# Side-chain edits in a minibinder against a putative transposase from Haliangium ochraceum

This site asks a binder to cover hydrophobic side chains and prolines that lie among charged, mostly acidic residues. Burying the nonpolar surface is favorable, but stripping water from a nearby carboxylate is costly unless a polar partner replaces it. The target is a putative transposase from Haliangium ochraceum, possibly one domain of it, and the binder has 91 residues.

Target sequence: MPHDSHDSLVKATFARLDFAADEFRAVLPPAILERLDLDKLALCPGSFVSDELRQQHTDLLFRAPLDGEPAFLYLLLEHQSSVERMMPLRLLRYVASIWERHLGEHPGAATLPPILPVVLHHSEQGWTAPTSLGQLFALSDGAREALGPYLPELRFLLDDLSHQPDEALLMREMAAQAKLALWALKNARHAQDLLALLRPWSPVILEAVTAPGGIDALAAIVRYTLQHADTDPDALMRFLIDSAGDPAKEAFMTGAEKLTQAVREQSLRQGRVEGRVEGRVEGRVEGRVEGRTEALRTVLSKQLRQRFGTLPSEVTERLNRAHADQLEAWSERILASDSLDQVLS

Starting binder: MSERKRRIPLMVKDLDSKRSAIILLEAPEDPKGDPNFTAEDVRRVLGDKLRRFRGHVIRVQLFRENLDTGMFDLIGEKRFRITEDLEVIEL

Predicted complex (target, then binder):
């Protein structure tokens, strides 16, 4: 699957510079943070991951001043279910490619900018492999001492979401939208009871959706969650509405619609055999869309009763047979309307 | 739980940086949900973290677990200024 939801969620989240800065503040040692000006963080174009690896990885390259001089931060997200033992070698290759591009763009450069590699890992088991190139060499202590000055050195920083309890993630000082995206990356694929894990996060959901861009940010998280989690979409929607009201409802509807579109486009590209496998996924997505229509109808009926009292039976029948587009149009008019006829016109 | 004091989420948002964090307050709170957080409580809870907010205004929201739903209800909200000398002033 060349376009996957991991890549979409990561880019929707961490291409926002304030969110990327928050992730680096959470991971980087204080000694580095003291010298780094994350307020001047900028996103650099391009990707250094090969096309055949893009299903498994997302990378983002940033630059920021380090003691006033150019430095790079390379964020690599690994989406595999297993740990990549050769990650230090892979990162060495990417770092070299970043330097080569830099020299091509700055032919007069006499020095190389430092590059700080950061890996975000979210497999169920967590990271159990080396974090430095030196750990990949099979050397005796004597040989390591003798060869050490001549061997390449590289170490990466690791944000291992799976080895941290949800409470630690909850307590991170970062934007609520970014924190909730990390929660989804950590939990959606692996949780047996997603809603139980989500309940302590209701304050974060409220903050996330009410912040600027919150509906779109929550929608991306909903899309990711519905694709990967085995949770009842109606239960998730009710939880979000209970946490944060109408904005969270809108985010849910948007996320569910985006998932439905993505699954349909994927099935059309992949042919008949893959279409039969994907038909089960589409059936679940179609059921989620149908559940959204029924939830809209329920919420709108409740709102109309609250504002206008007992509904005539013909209004109830109109609500029952209305399509999602009609229900959405009616729900948008309810605050500005003085009568049932105005809402339903 | 006397020795097992209830953890109560405190959402702290720095209104200048727009970042927020949850801090779990251990307190034997009155079941009626009287929010027992003052400038002194905020100073105590944040401790060394106050330096992160020097010169900023923070919003502090107190939540309580609804035992029937498992969700957290907002029960109190206050704003504080953290001075350059790390004093906490309720606004």
């Amino acid at each position: 699957m060349p376009h996957d939801s991991h890549d979409s969620l990561v880019k929707a989240t961490f291409a926002r510079l304030d969110f990327a800065a928050d992730e680096f503040r959470a991971v980087l040692p204080p000694a580095i943070l003291e010298r780094l000006d994350l307020d001047k963080l900028a996103l650099c174009p391009g990707s250094f991951v090969s096309d055949e690896l893009r299903q498994q990885h997302t990378d983002l390259l940033f630059r920021a001043p380090l003691d006033g001089e150019p430095a790079f931060l390379y964020l690599l997200l690994e989406h595999q279910s297993s740990v990549e033992r050769m990650m230090p070698l892979r990162l060495l290759r990417y770092v070299a490619s970043i330097w080569e591009r830099h020299l091509g763009e700055h032919p007069g450069a006499a020095t190389l900018p430092p590059i700080l590699p950061v890996v975000l890992h979210h497999s169920e088991q967590g990271w159990t492999a080396p974090t430095s190139l030196g750990q990949l060499f099979a050397l005796s202590d004597g040989a390591r001492e003798a060869l050490g000055p001549y061997l390449p050195e590289l170490r990466f920083l690791l944000d291992d979401l799976s080895h941290q309890p949800d409470e630690a993630l909850l307590m991170r000082e970062m934007a609520a939208q970014a924190k909730l995206a990390l929660w989804a990356l950590k939990n959606a694929r692996h949780a047996q009871d997603l809603l139980a894990l989500l309940r302590p996060w209701s304050p974060v959901i409220l903050e996330a959706v009410t912040a600027p861009g919150g509906i779109d940010a929550l929608a991306a998280i909903v899309r990711y969650t519905l694709q990967h989690a085995d949770t009842d979409p109606d239960a998730l929607m009710r939880f979000l509405i209970d946490s944060a009201g109408d904005p969270a409802k809108e985010a849910f509807m948007t996320g569910a619609e985006k998932l439905t579109q993505a699954v349909r486009e994927q099935s059309l590209r992949q042919g008949r055999v893959e279409g039969r496998v994907e038909g089960r996924v589409e059936g679940r997505v179609e059921g989620r869309v149908e559940g959204r229509t029924e939830a809209l109808r329920t919420v709108l009926s409740k709102q109309l009763r609250q504002r206008f009292g007992t509904l005539p039976s013909e209004v109830t029948e109109r609500l029952n047979r209305a399509h999602a587009d009609q229900l959405e149009a009616w729900s948008e008019r309810i605050l500005a309307s003085d009568s049932l006829d105005q809402v339903l016109s | 739980m006397s020795e097992r004091k209830r953890r109560i989420p405190l959402m702290v948002k720095d209104l200048d940086s727009k970042r927020s964090a949850i801090i779990l307050l251990e307190a034997p709170e009155d079941p009626k949900g009287d929010p027992n957080f003052t400038a002194e409580d905020v100073r105590r809870v944040l401790g060394d973290k106050l330096r992160r907010f020097r010169g900023h205004v923070i919003r502090v929201q107190l939540f309580r677990e609804n035992l029937d739903t498992g969700m957290f209800d907002l029960i109190g909200e206050k704003r504080f200024r953290i001075t350059e000398d790390l004093e906490v002033i309720e606004l």

All structures and effects are computed, and none is measured. Edits always refer to the binder. Each mutant is made from and compared with the current lead, initially the starting binder.

(1) L24V+R59Y underperforms in silico. In the lead, strand residue L24 rests against target E167 and M171, and R59 forms a salt bridge with target E207. Valine shortens the reach and tyrosine removes the charge. The mutant has no reliable pose, and either edit could be responsible.

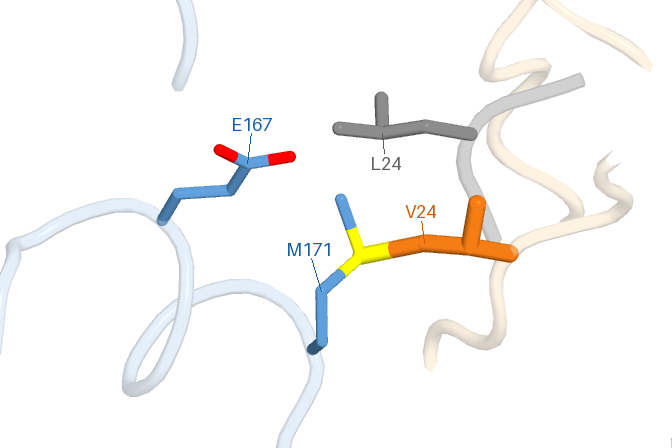
L24V beside target E167 and M171, with the old side chain in gray, the new one in orange and target residues in blue. These views use one predicted model apiece and draw its polar contacts as dashes; only those that persist from model to model count as bonds in the text.

(2) S20Y is expected to hurt. Loop residue S20 makes a backbone-to-backbone hydrogen bond with target M174. Tyrosine has the same backbone groups, yet the complex can no longer be placed with confidence, so the ring may crowd the loop or change its shape.

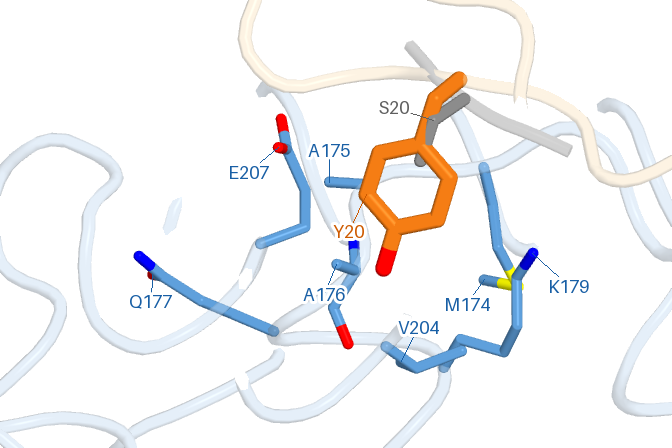
S20Y, overlaid on the lead's pose, near target M174, A175 and K179.

(3) Q61K+M71I+F72W ranks higher and becomes the current lead. Strand residue Q61 has no stable partner, whereas K61 forms a salt bridge with target E207. I71 keeps methionine's contacts with target F239 and D242 and exchanges S243 for S202. W72, like phenylalanine, covers target P200 and P203 and hydrogen-bonds to the target backbone at S202 or its side chain through its own main chain. The added charge pair is a plausible cause, but no edit is isolated.

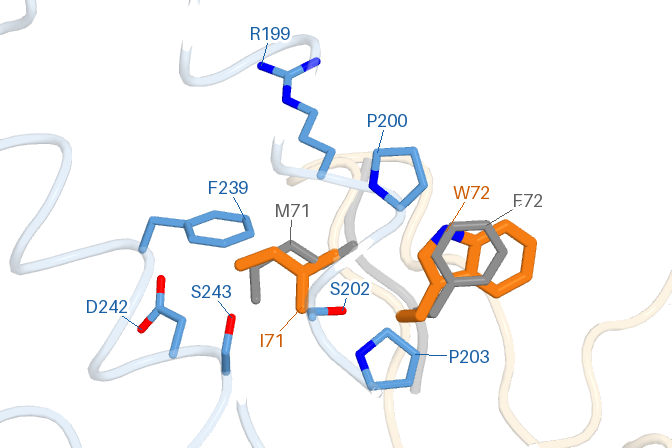
M71I and F72W near target P200, S202, P203, F239 and D242.

(4) A21H ranks level with the current lead and is not kept. Both side chains lie against target E173, so this loop position appears to have room for a ring. Binder M11 gains contact with target E207, while binder S20 loses a backbone hydrogen bond to target K179.

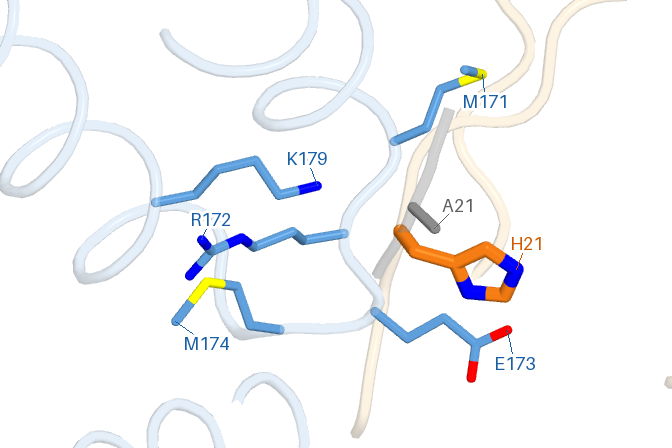
A21H near target R172, E173 and M174.

(5) R19M+R59Q+K61E is expected to reduce affinity. Binder R19 forms a salt bridge with target D22 and lies along R25, E173 and M174, whereas methionine touches only E173. Q59 and E61 both lose the pairing with target E207, and the binder's S20 bond to target K179 also goes. Removing positive charge from an acidic site probably outweighs any relief of repulsion from target R25.

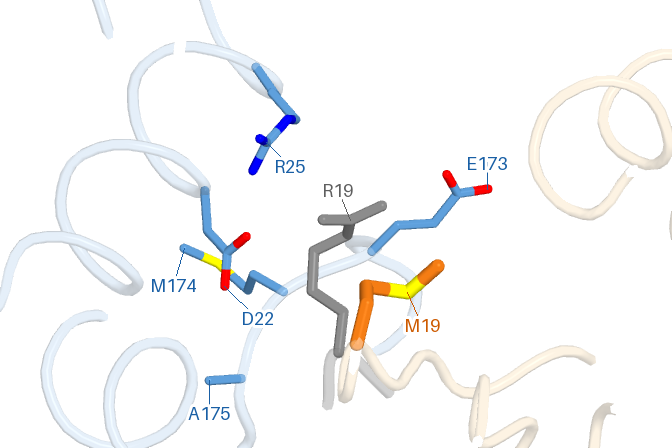
R19M near target D22, R25 and E173.

(6) M11L+R19S+F63Y ranks far lower, and no dependable pose emerges. In the lead, strand residue M11 covers target P203 and V204, and F63 also meets P203. Leucine adds a branch and tyrosine a hydroxyl at this nonpolar patch, while serine cannot replace the salt bridge from binder R19 to target D22. Any of these could contribute.

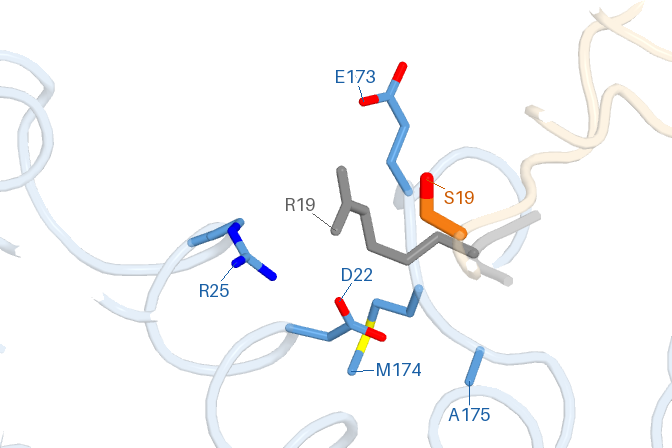
R19S near target D22, R25 and E173.

(7) K18E+F63Y+T69Q underperforms badly in silico. Binder loop residues K18 and T69 only graze target A175 and R199, respectively, so their contacts explain little. The charge reversal may suit the acidic site poorly, and F63Y again adds a hydroxyl near target P203, but the modelled complex is too uncertain to tell.

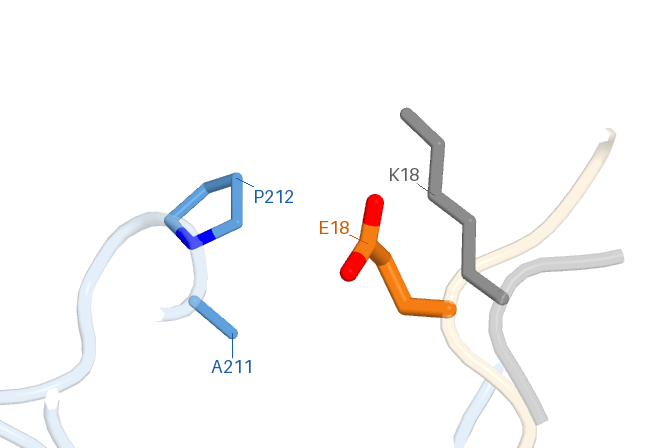
K18E with target A211 and P212.

(8) A21D+T69Q is expected to hurt substantially. Binder A21 sits against target E173, where aspartate would bring like charges together. That could explain why histidine is tolerated while this mutant lacks a credible pose. However, T69Q, near target R199, is shared with mutant 7 and may also be responsible.

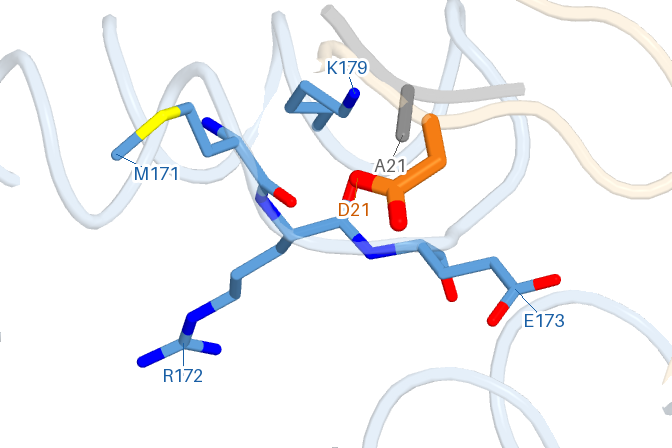
A21D, overlaid on the lead's pose, near target R172, E173 and K179.

(9) I22T is expected to enhance affinity greatly and becomes the current lead. Loop residue I22 lies on target L170 and P203. With threonine the pose shifts, and T22 touches target E207 and takes over from binder S20 the backbone hydrogen bond with target M174. S20 now bonds to target D18, binder A21 reaches target M174, and binder M11 reaches target E207. Binder K13 loses its salt bridge to E207, and binder R19 its packing against target D22. The smaller, polar side chain apparently lets the loop settle into a better register.

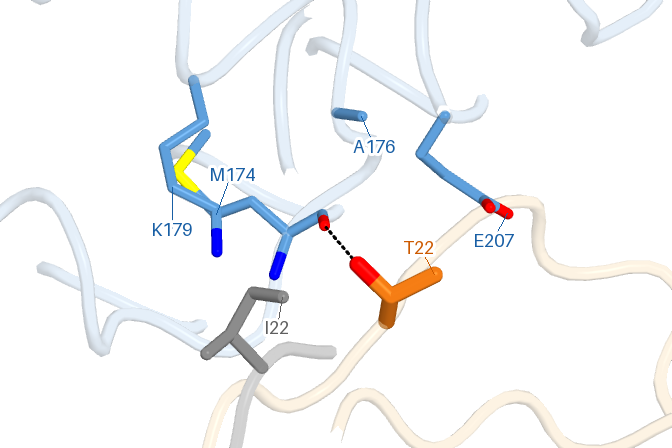
I22T, with the two binders superimposed, near target M174, K179 and E207.

(10) A21G+K61L+W72N ranks much lower, with no trustworthy pose. Glycine removes the methyl that meets target E173 and M174, and leucine cannot pair with target E207. Asparagine replaces a broad ring over target L170, P200 and P203 with a small polar group. Each loss is a plausible cause.

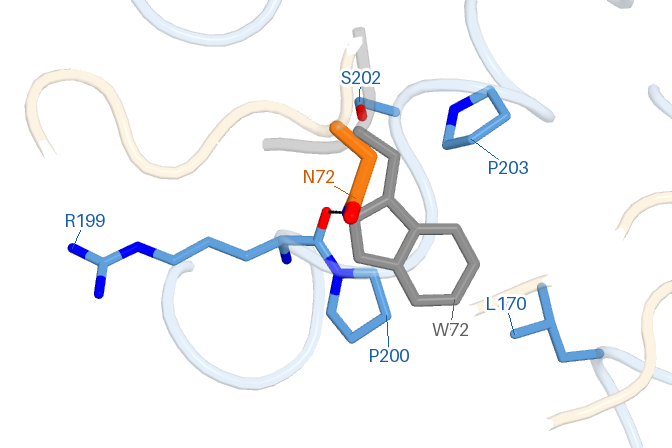
W72N near target L170, P200 and P203.

(11) K13R+K61Q+W72V is expected to reduce affinity sharply, and its placement is uncertain. Binder K13 now only brushes target E207, and arginine preserves its charge. The likelier causes are the lost salt bridge from K61 to E207 and valine's poor coverage of target P200 and P203. The starting binder does dock with Q61, which casts some suspicion on valine.

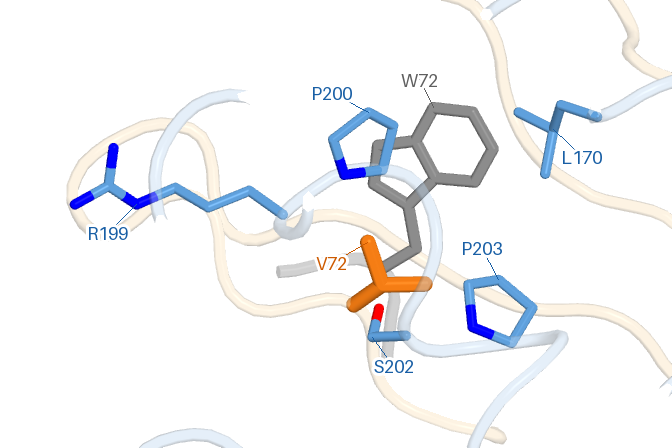
W72V, overlaid on the lead's pose, near target L170, P200 and P203.

(12) L24G+R52Q underperforms by a wide margin in silico. Binder L24 covers target L170 and M171, and R52, on a binder helix, forms a salt bridge with target E173. Glycine removes the packing and may loosen the strand, while glutamine removes the charge. No convincing pose remains to separate these effects.

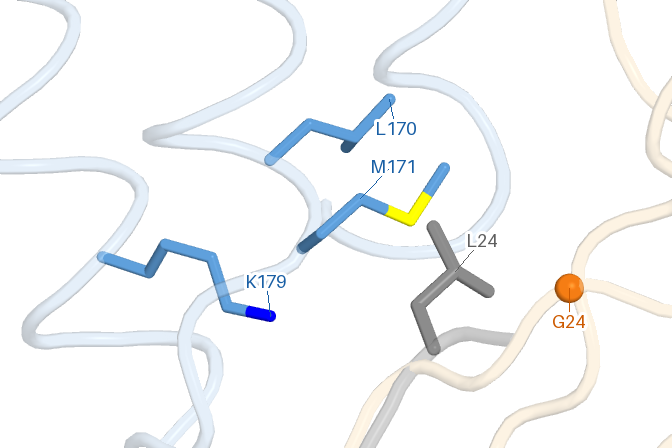
L24G, overlaid on the lead's pose, near target L170 and M171.

(13) R52M+K61F is expected to hurt severely. In the lead, these binder positions pair with target E173 and E207, respectively. Nonpolar replacements cannot compensate the carboxylates, which probably explains why no well-defined complex is predicted.

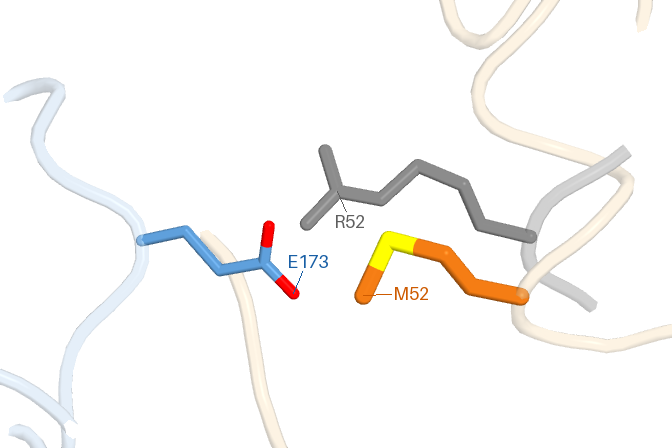
R52M, overlaid on the lead's pose, near target E173.

(14) I23N+W72F performs on a par with the current lead in silico and is not adopted. At the start of a strand, N23 keeps isoleucine's contact with target E173 and adds a hydrogen bond. F72 retains the target prolines and the bond to S202 but leaves L170. Binder R19 gains a hydrogen bond to the target E173 backbone, and binder I71 gains contact with target D242. The loss of binder R7's salt bridge to target E167 and binder L24's contact with target M171 may offset these gains.

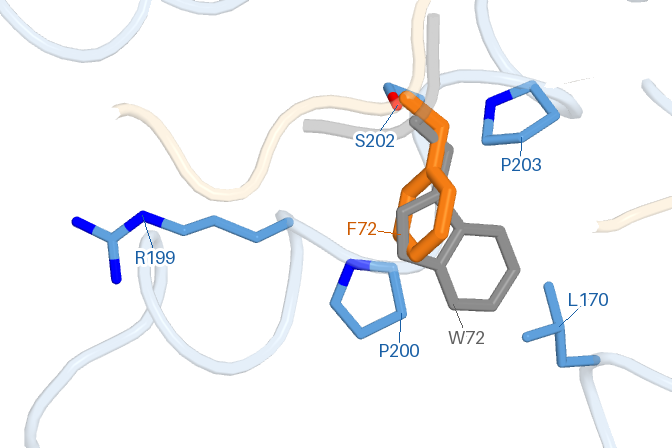
W72F near target L170, P200, S202 and P203.

(15) P31F+W72F outperforms the current lead in silico and replaces it. Loop position 31 has no lasting target contact with either side chain. F72 and the gains at binder R19 and I71 match mutant 14, without its losses at R7 and L24. The contacts do not reveal whether P31F acts indirectly or W72F helps once I23N is absent.

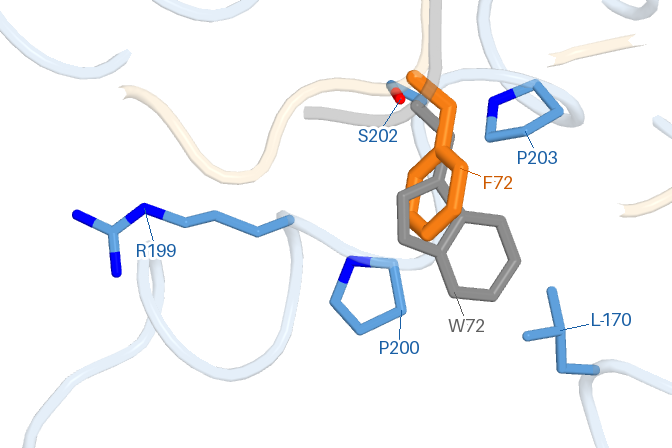
W72F near target P200, S202 and P203.

(16) R19F+R59K+F72V ranks far lower and yields no reliable pose. Phenylalanine cannot reproduce binder R19's salt bridges with target D22 and E173. Lysine keeps the charge of R59 but may reach target E207 less well. Valine at 72, as in mutant 11, offers the target prolines much less surface than a ring.

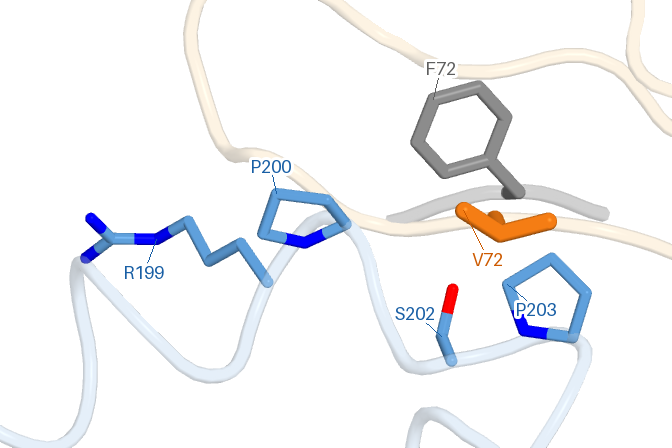
F72V, overlaid on the lead's pose, near target P200, S202 and P203.

(17) M11H+R19K is expected to reduce affinity. H11 keeps contact with target V204 and E207 but loses P203. K19 stays beside the like-charged target R25 while losing the salt bridges to D22 and E173 and the bond to the E173 backbone. Binder S20 gains contact with target A175, apparently too little to compensate. Arginine's branched guanidinium may matter beyond its charge, although M11H could share the blame.

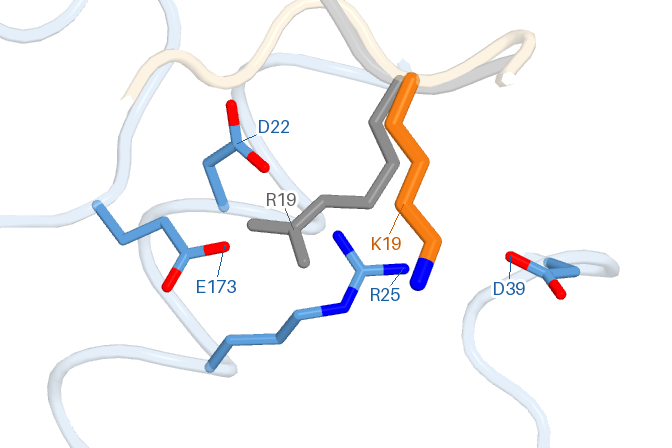
R19K near target D22, R25 and E173.

The best design is mutant 15, which differs from the start by I22T+P31F+Q61K+M71I. It ranks far higher than the starting binder, and its interface is predicted with confidence.

Final binder: MSERKRRIPLMVKDLDSKRSATILLEAPEDFKGDPNFTAEDVRRVLGDKLRRFRGHVIRVKLFRENLDTGIFDLIGEKRFRITEDLEVIEL

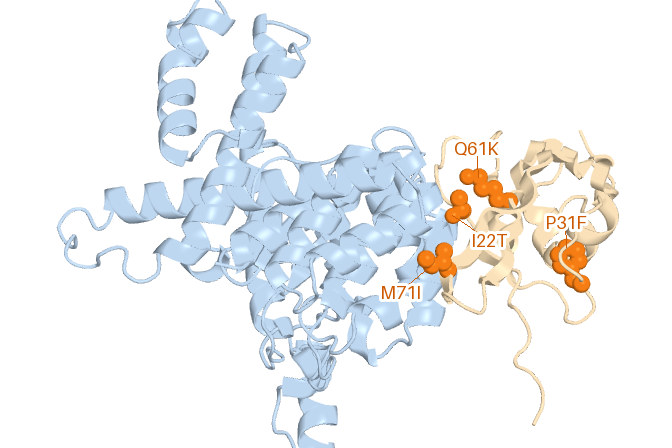
The final complex, with the target in pale blue, the binder in pale orange and side chains that differ from the start as orange spheres.

The predictions favor a nonpolar center flanked by positive charge. At the center, binder M11, F63 and L74 cover target P203, V204 and L206, and an aromatic ring at 72 lies on target P200 and P203. Binder L24 meets target L170, and I71 meets target F239. Around these, binder R19 pairs with target D22 and E173, R52 with E173, and R59 and K61 with E207. The loop facing target M174 is favored with serine at 20, alanine or possibly histidine at 21, and threonine at 22, the clearest single gain.

The predictions disfavor tyrosine at binder position 20. They also argue against removing the basic side chains, placing acids near target E173 or E207, shrinking L24, losing the ring at 72, and introducing F63Y or T69Q. These latter cautions are less certain because they rest on combined edits.